The starting design was a 112-residue nanobody lying against loops near the C-terminal end of its target, a pentapeptide repeat-containing protein from Nostoc sp. (possibly one domain of it). All structures were modeled, so every effect on binding is a prediction rather than a measurement.

Target sequence: MDGEELRRRYAAGEINFSGLNLSGVNISGSEPMEDVFINIDLSGINLSGANLTDTILAGANLTDANLSNTNLTGANLGQCKLIRANLSGANLTKACLDVVKFMDSDMRGAEL

Starting nanobody: EVQLVESGGGLVQAGGSLRLSCVASGIISEYSQLAWYRQPPGNERDWVATIFLTYISYADSVKGRFTVSRDNAKNTLYLQMNSLEPEDTATYYCWDVDLDIWGQGTLVTVSS

The predicted pose of the binder on its target:
């Protein structure tokens, strides 16, 4: 599944994307190296247990998202809203976390 | 209510150093992301540095010359600026990313 398909399915009301291998996928549609940030609404999305290594989530609204036990190694989360997100057990090593909102998120067991 | 107050700005010659402080007047969560921005005269605010727990990131233009640090016991964010250049002239602001609260700024002027 590529980023355009994921965005289309989410916009159609699909929430559950748990356990998927999305490594390297541009989920948000942003181009952070070009300073282009798309504030796509992905609030409440369930990505628990997904492989999100090297993904681009930059600019996304991930408020209330379930990102528990994800592999986010090398992912770009710059400018994301992770308000009330579940990041428990997530691997965030080498991720870009520039200007991320973390208020009330669950970070227990997360690796930085 | 949290208020942020920057200090430490002033006039410095090129090649010099300054240390900026940002003191919070209320309780800031240790899990809040804090950032430094700067606004050169007549220009938009530019991101300078971010700190969140052990995660630290810098704009390319200041990497190797500026160091951000945090003293949680004093509710203080620091920016150590070395090898200053005239293009570093700006009003420097600290920002609590989660609370969306800005300080009033401290002016840094770097003369040749």
């Amino acid at each position: 599944m590529d980023g355009e398909e994921l965005r289309r399915r989410y916009a159609a009301g699909e929430i559950n994307f748990s356990g998927l291998n999305l490594s390297g996928v541009n989920i948000s549609g942003s181009e952070p190296m070009e300073d282009v940030f798309i504030n796509i609404d992905l609030s409440g999305i369930n990505l628990s247990g997904a492989n999100l290594t090297d993904t681009i989530l930059a600019g996304a609204n991930l408020t209330d998202a379930n990102l528990s036990n994800t592999n986010l190694t090398g992912a770009n989360l710059g400018q994301c809203k992770l308000i009330r997100a579940n990041l428990s057990g997530a691997n965030l090593t080498k991720a870009c976390l520039d200007v991320v909102k973390f208020m009330d998120s669950d970070m227990r067991g997360a690796e930085l | 209510e949290v208020q942020l107050v920057e200090s430490g700005g002033g006039l410095v010659q090129a090649g010099g150093s300054l240390r900026l402080s940002c003191v919070a007047s209320g309780i800031i969560s240790e899990y809040s992301q804090l950032a430094w921005y700067r606004q050169p005269p007549g220009n938009e605010r530019d991101w300078v540095a971010t700190i969140f727990l052990t995660y630290i990131s810098y704009a390319d233009s200041v990497k190797g010359r500026f160091t951000v640090s945090r003293d949680n016991a004093k509710n203080t964010l620091y920016l150590q600026m070395n090898s200053l250049e005239p293009e570093d002239t700006a009003t420097y602001y600290c920002w609590d990313v989660d609370l969306d609260i800005w300080g009033q700024g401290t002016l840094v002027t770097v003369s040749s």

Numbering ran sequentially along each chain, not by an antibody scheme. In the binder's CDR1, Q33 hydrogen-bonded to the backbone of target L97, V99 and V100. In CDR2, F52 rested against target L97, F102 and M107, and L53 against target L112. Binder Y55 lay along target C96 to D98, hydrogen-bonding to the L97 backbone and to D98. That target aspartate also met binder S57 and framework W47. In CDR3, W95 and V97 touched target V99, the V97 backbone hydrogen-bonded to target K101, and the binder's own D98 bonded to the backbone of target F102 and M103.

Mutant 1 carried W95Y in CDR3, and predicted affinity rose over the starting design. The tryptophan had leaned on target V99, whereas the tyrosine only grazed target K101, and binder V97 gained packing against that lysine. The smaller ring may have let the loop settle more comfortably. This mutant became the reference, the best design so far and the base for further replacements.

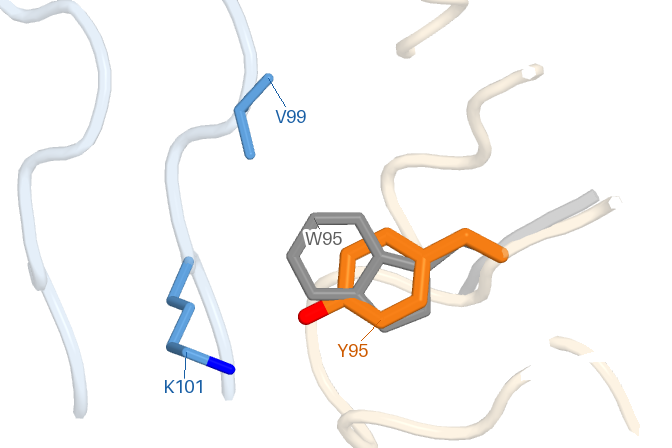
W95Y beside target V99 and K101, with the old side chain in gray, the new one in orange and target residues in blue. Dashes in these pictures mark polar contacts in a single prediction; the description keeps to bonds found in a majority of the models.

Mutant 2 combined F52V and T54S in CDR2 with L99Y in CDR3 and was strongly disfavored by the calculation. In the reference, binder F52 covered target F102 and M107, while T54 and L99 only brushed target L112 and M103, respectively. The mutant could not be placed reliably on the target. Losing the aromatic ring from a hydrophobic patch was a possible cause, but no replacement could be singled out.

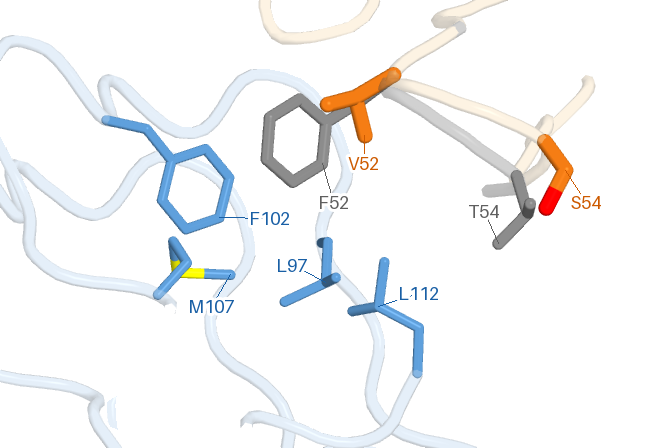
F52V and T54S, overlaid on the reference pose, with target L97, F102, M107 and L112.

Mutant 3, Q33I in CDR1, was predicted to impair binding severely. The glutamine had touched target V99 and hydrogen-bonded to the main chain of target L97, V99 and V100. With isoleucine, no dependable binding geometry emerged. A branched hydrocarbon cannot satisfy backbone polar groups, which suggested that this position needed a hydrogen-bonding side chain.

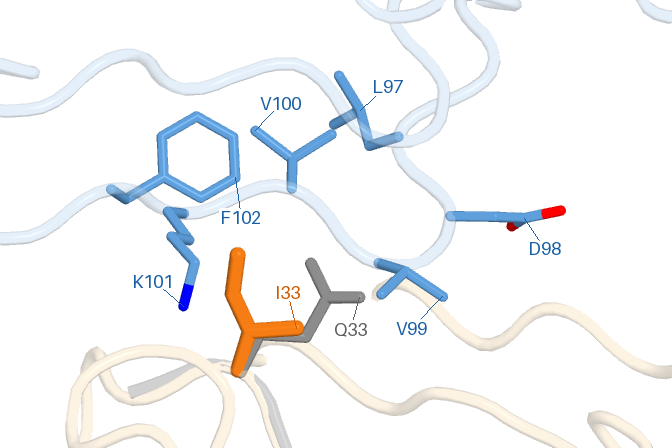
Q33I, superimposed on the reference pose, beside target L97 through F102.

With S57Q in CDR2 and V97L and D98K in CDR3, predicted affinity fell sharply in mutant 4. Binder S57 had hydrogen-bonded to target D98, binder V97 had fitted against target V99 and K101, and binder D98 had held the backbone of target F102 and M103. The new complex was too uncertain to read. All three side chains grew, and the lysine would have brought positive charge near target K101, so either crowding or repulsion was plausible.

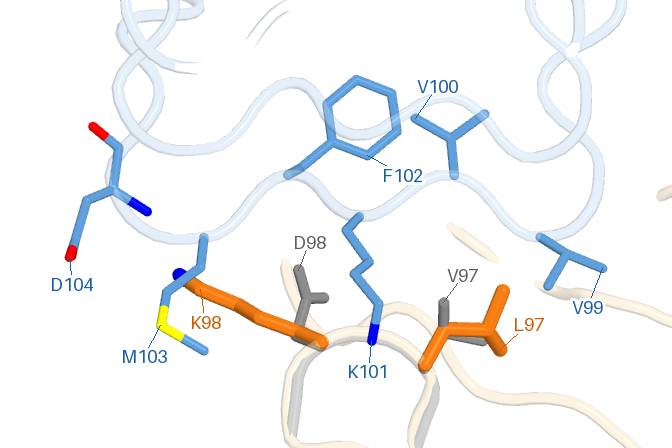
Binder D98K and V97L, placed in the reference pose, with target V99 through D104.

Mutant 5 brought together Q33I, Y55W and V97K, one in each CDR, and was expected to reduce affinity greatly. It had no well-defined position on the target. Q33I had already been damaging alone, so little could be learned about its companions. In principle, tryptophan lacked the hydroxyl that binder Y55 could offer target L97 and D98, and lysine put a charge where binder V97 had nestled against target V99 and K101.

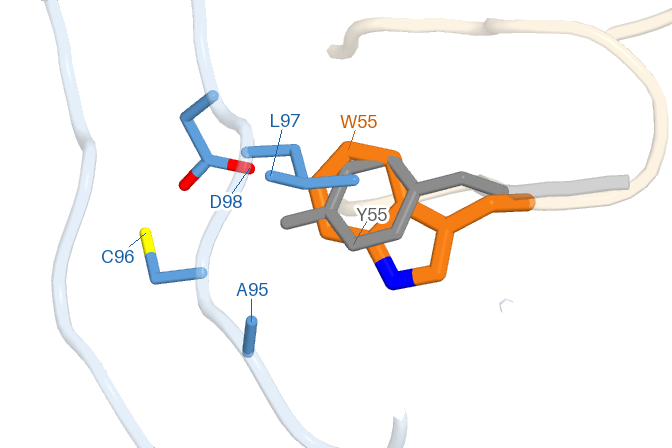
Y55W, overlaid on the reference pose, next to target A95, C96, L97 and D98.

Mutant 6, with T50Y and F52Y in CDR2 and D98T in CDR3, was predicted to be tolerated, with essentially no change in affinity. Binder T50 had hardly reached the target, but Y50 pressed against target D98 and V99 and hydrogen-bonded to the V100 backbone. Binder Y52 kept target F102 and lost M107. Binder T98 gave up the aspartate's backbone bonds and only skimmed target K101 to M103. Meanwhile, binder Q33 traded its contacts with target L97 and V99 for F102. Gains and losses seemed to cancel, and the reference was kept.

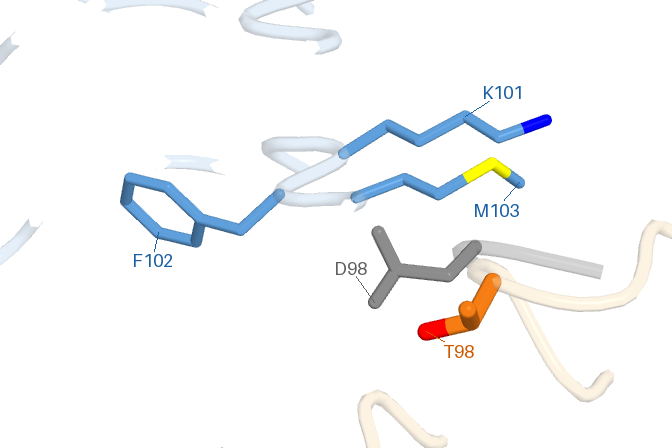
Binder D98T beside target K101, F102 and M103.

Mutant 7 joined S32A and Q33N in CDR1 to F52V in CDR2 and was predicted to improve binding. Binder position 32 made no lasting target contact before or after. The shorter N33 kept an amide and its hydrogen bond to the target V100 backbone, but let go of L97 and V99. Binder V52 still touched target F102, though no longer M107. These thinner contacts did not explain the gain, and credit could not be divided. All three replacements entered the new reference.

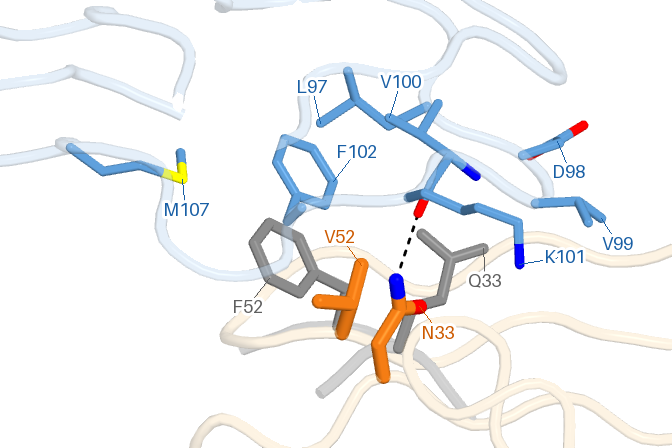
Q33N and F52V with target L97 through F102 and M107.

The calculation strongly disfavored mutant 8, S57R in CDR2. Serine had hydrogen-bonded to target D98, and although arginine can pair with a carboxylate, the mutant found no convincing docked arrangement. The position probably suited a short hydrogen-bond donor and left too little room for a long one.

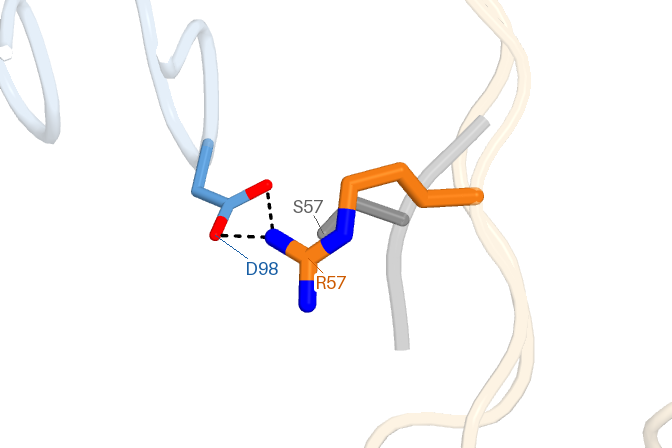
S57R next to target D98.

Mutant 9 carried T54M in CDR2 with D98W and L99V in CDR3, a set predicted to be highly damaging. Binder T54 and L99 had lain at the fringe, near target L112 and M103, while binder D98 had bonded to the backbone of target F102 and M103. No trustworthy complex resulted. Since threonine at binder position 98 had been tolerated in mutant 6, the bulk of tryptophan was as much a suspect as the lost bonds, and the other replacements may have contributed.

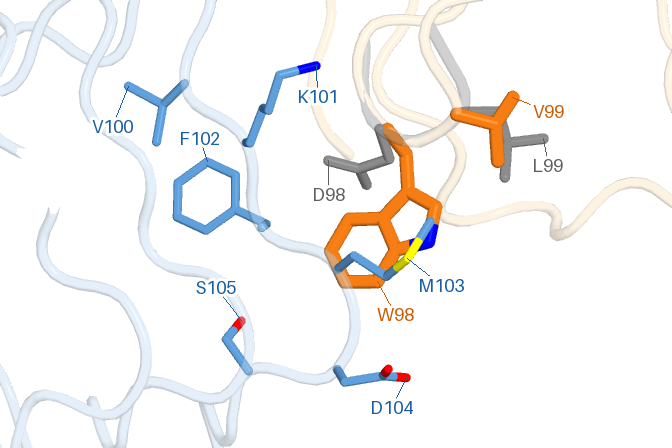
Binder D98W and L99V, superimposed on the reference pose, with target V100 through S105.

Predicted affinity fell steeply for mutant 10, which combined Y55F in CDR2 with Y95W and L99V in CDR3. Binder Y55 had lain across target C96 to D98, hydrogen-bonding to the L97 backbone and to D98, whereas binder Y95 and L99 had made only glancing contact. The mutant's placement was unresolved. Removal of the Y55 hydroxyl was a reasonable explanation, but Y95W also undid an earlier gain.

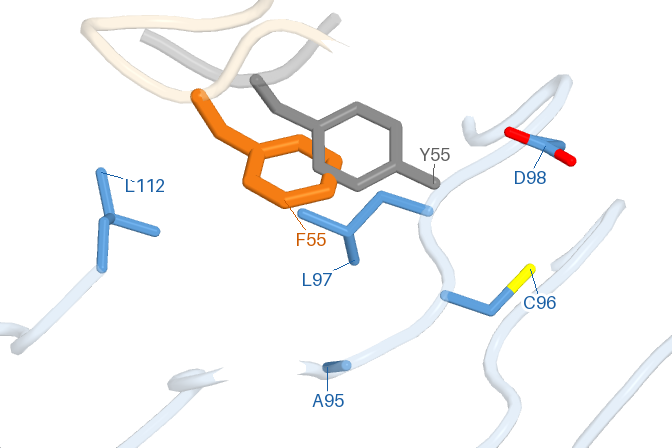
Y55F with target A95 through D98 and L112.

Mutant 11 had Y55K alone and was expected to reduce affinity drastically. The tyrosine's packing and hydrogen bonds along target C96 to D98 gave way to an ill-defined complex. A flexible, positively charged chain was apparently no substitute for a flat ring with a polar tip, even beside the acidic target D98.

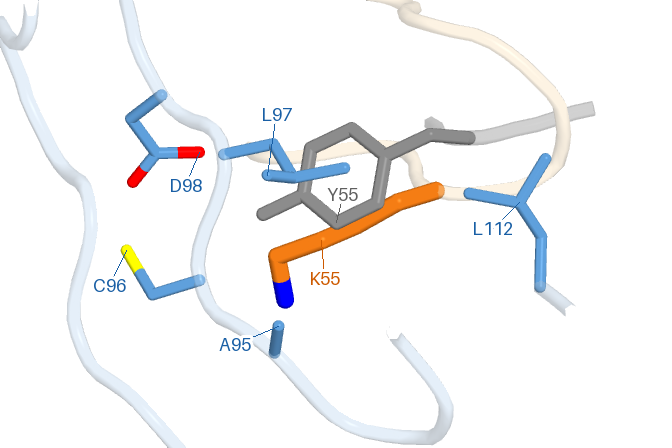
Y55K beside target A95 through D98 and L112.

Y55E in CDR2, with Y95F and D100L in CDR3, was predicted to impair binding heavily in mutant 12. Binder Y95 had only grazed target K101, and binder D100 had no consistent partner, so Y55 was the one closely engaged residue changed. The model gave no reliable new contacts. Glutamate would have removed the ring and faced target D98 with a like charge, a likely liability, though not one tested alone.

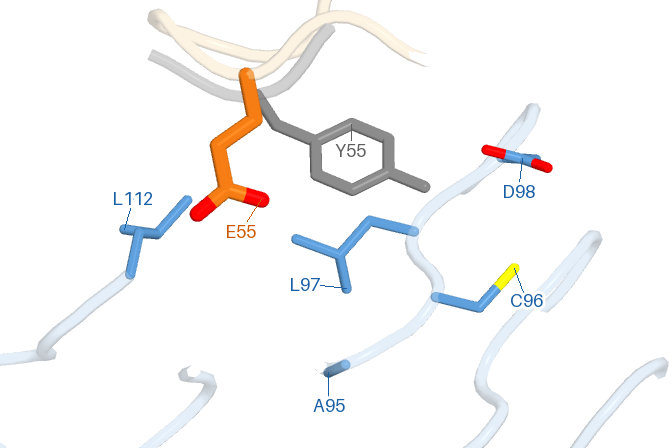
Y55E, placed in the reference pose, with target A95 through D98 and L112.

Mutant 13, L99Y in CDR3, was favored by the calculation. Leucine had scarcely reached target M103, whereas tyrosine rested against it, and neighboring binder D100 gained a salt bridge to target K101. Aromatic rings pack well against methionine, and this contact may also have steadied the loop for the charge pair. L99Y was carried into the reference.

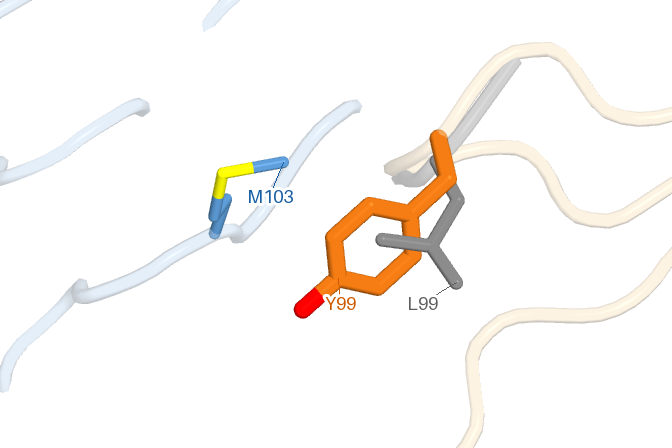
L99Y next to target M103.

Predicted affinity held about level in mutant 14, T54S in CDR2. Both threonine and serine only brushed target L112, so the methyl group appeared to matter little, and the reference kept T54. This mutant contained every replacement of the strongly disfavored mutant 2 and differed from it only by S32A and Q33N. The effect of that earlier combination therefore seemed to depend on CDR1.

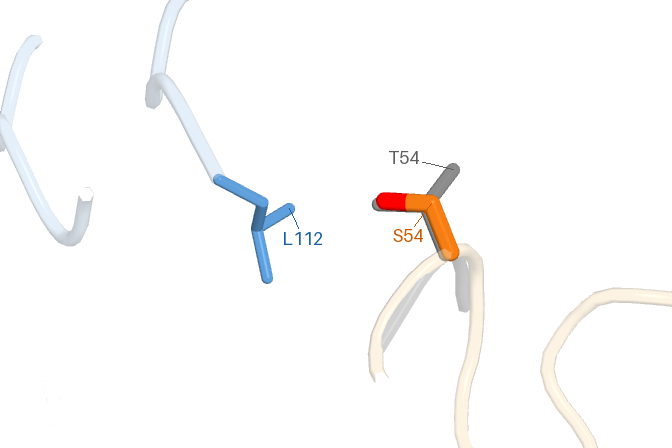
T54S next to target L112.

Mutant 15 combined V52S and L53I in CDR2 with Y99D in CDR3 and was predicted to be severely damaging. The replaced residues had rested on target F102, L112 and M103, respectively, and no credible binding mode remained. Serine and aspartate are poor partners for such nonpolar side chains, while isoleucine altered the shape offered to target L112. Their shares of the loss could not be separated.

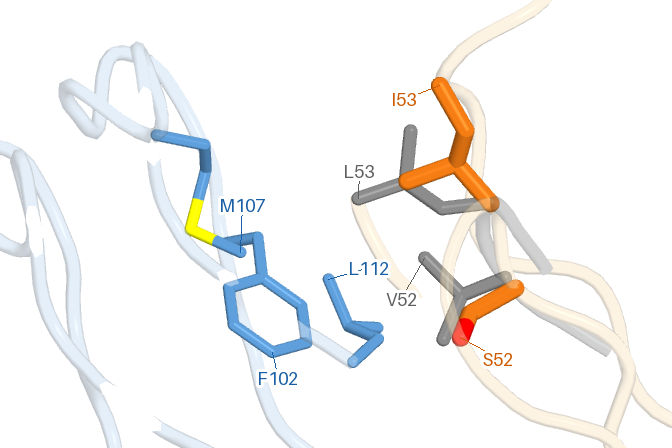
V52S and L53I, overlaid on the reference pose, with target F102, M107 and L112.

Y99F in CDR3, mutant 16, was predicted to be tolerated without appreciable gain or loss. Phenylalanine lay against target M103 as tyrosine had, suggesting that the ring mattered more than the hydroxyl. The reference retained Y99.

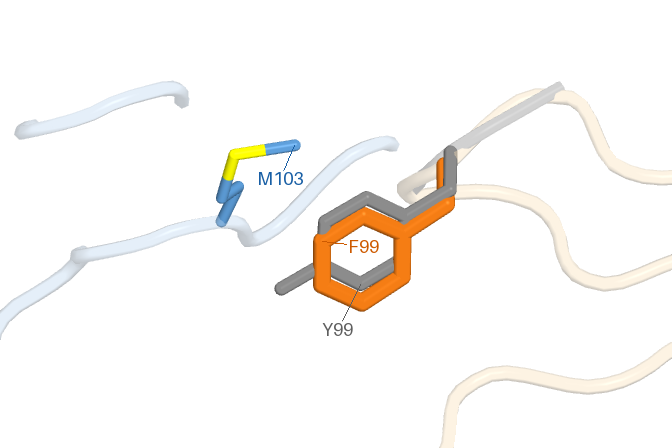
Y99F beside target M103.

Mutant 17, S57F in CDR2, was expected to reduce affinity by a wide margin. Phenylalanine could not reproduce the serine's hydrogen bond to target D98, and the binder's orientation became uncertain. As with arginine, excess bulk was a likely cause, here compounded by a nonpolar ring beside a carboxylate.

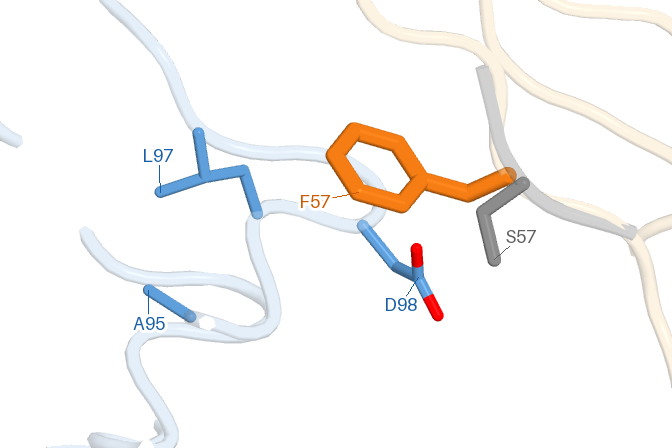
S57F, superimposed on the reference pose, with target A95, L97 and D98.

The best design overall was mutant 13, carrying S32A, Q33N, F52V, W95Y and L99Y. Its predicted affinity was far above that of the starting design, and its interface was modeled with moderate confidence.

Final nanobody: EVQLVESGGGLVQAGGSLRLSCVASGIISEYANLAWYRQPPGNERDWVATIVLTYISYADSVKGRFTVSRDNAKNTLYLQMNSLEPEDTATYYCYDVDYDIWGQGTLVTVSS

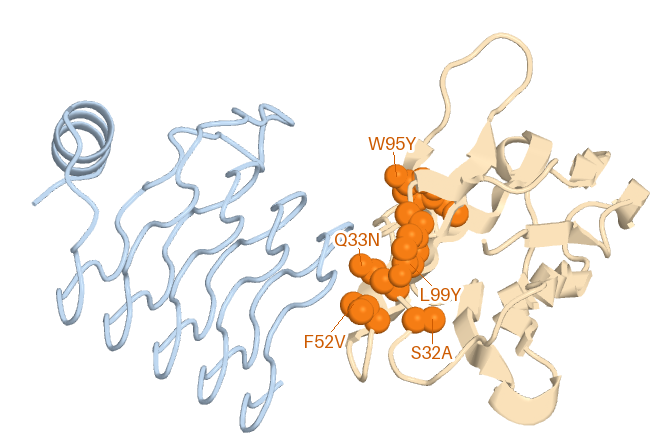
The whole final complex, with the target in pale blue, the binder in pale orange and side chains that differ from the start as orange spheres.

Taken together, the predictions favored a binder that hydrogen-bonded to the exposed backbone between target L97 and M103 while covering the nearby hydrophobic side chains. Around target D98, they favored tyrosine at binder position 55 and a small, polar serine at 57, supported by packing from binder W47 and T50. Binder position 33 suited an amide able to reach the target V100 backbone, with asparagine favored in the company of A32 and V52. Nonpolar residues at binder 52, 53 and 97 covered target F102, L112 and V99, respectively. In CDR3, tyrosine was preferred to tryptophan at 95, and an aromatic ring at 99 suited target M103. Binder D98 supplied backbone hydrogen bonds, though it was replaceable in one combination, and binder D100 paired with target K101.

The predictions argued against isoleucine at binder 33, bulky side chains at 57, and reaching for target D98 with a long positive residue at 55 or 57. Less certainly, because these appeared only in combinations, they also disfavored the other replacements tried at binder 55, lysine or tryptophan at 98, and small polar or acidic residues facing target F102 and M103.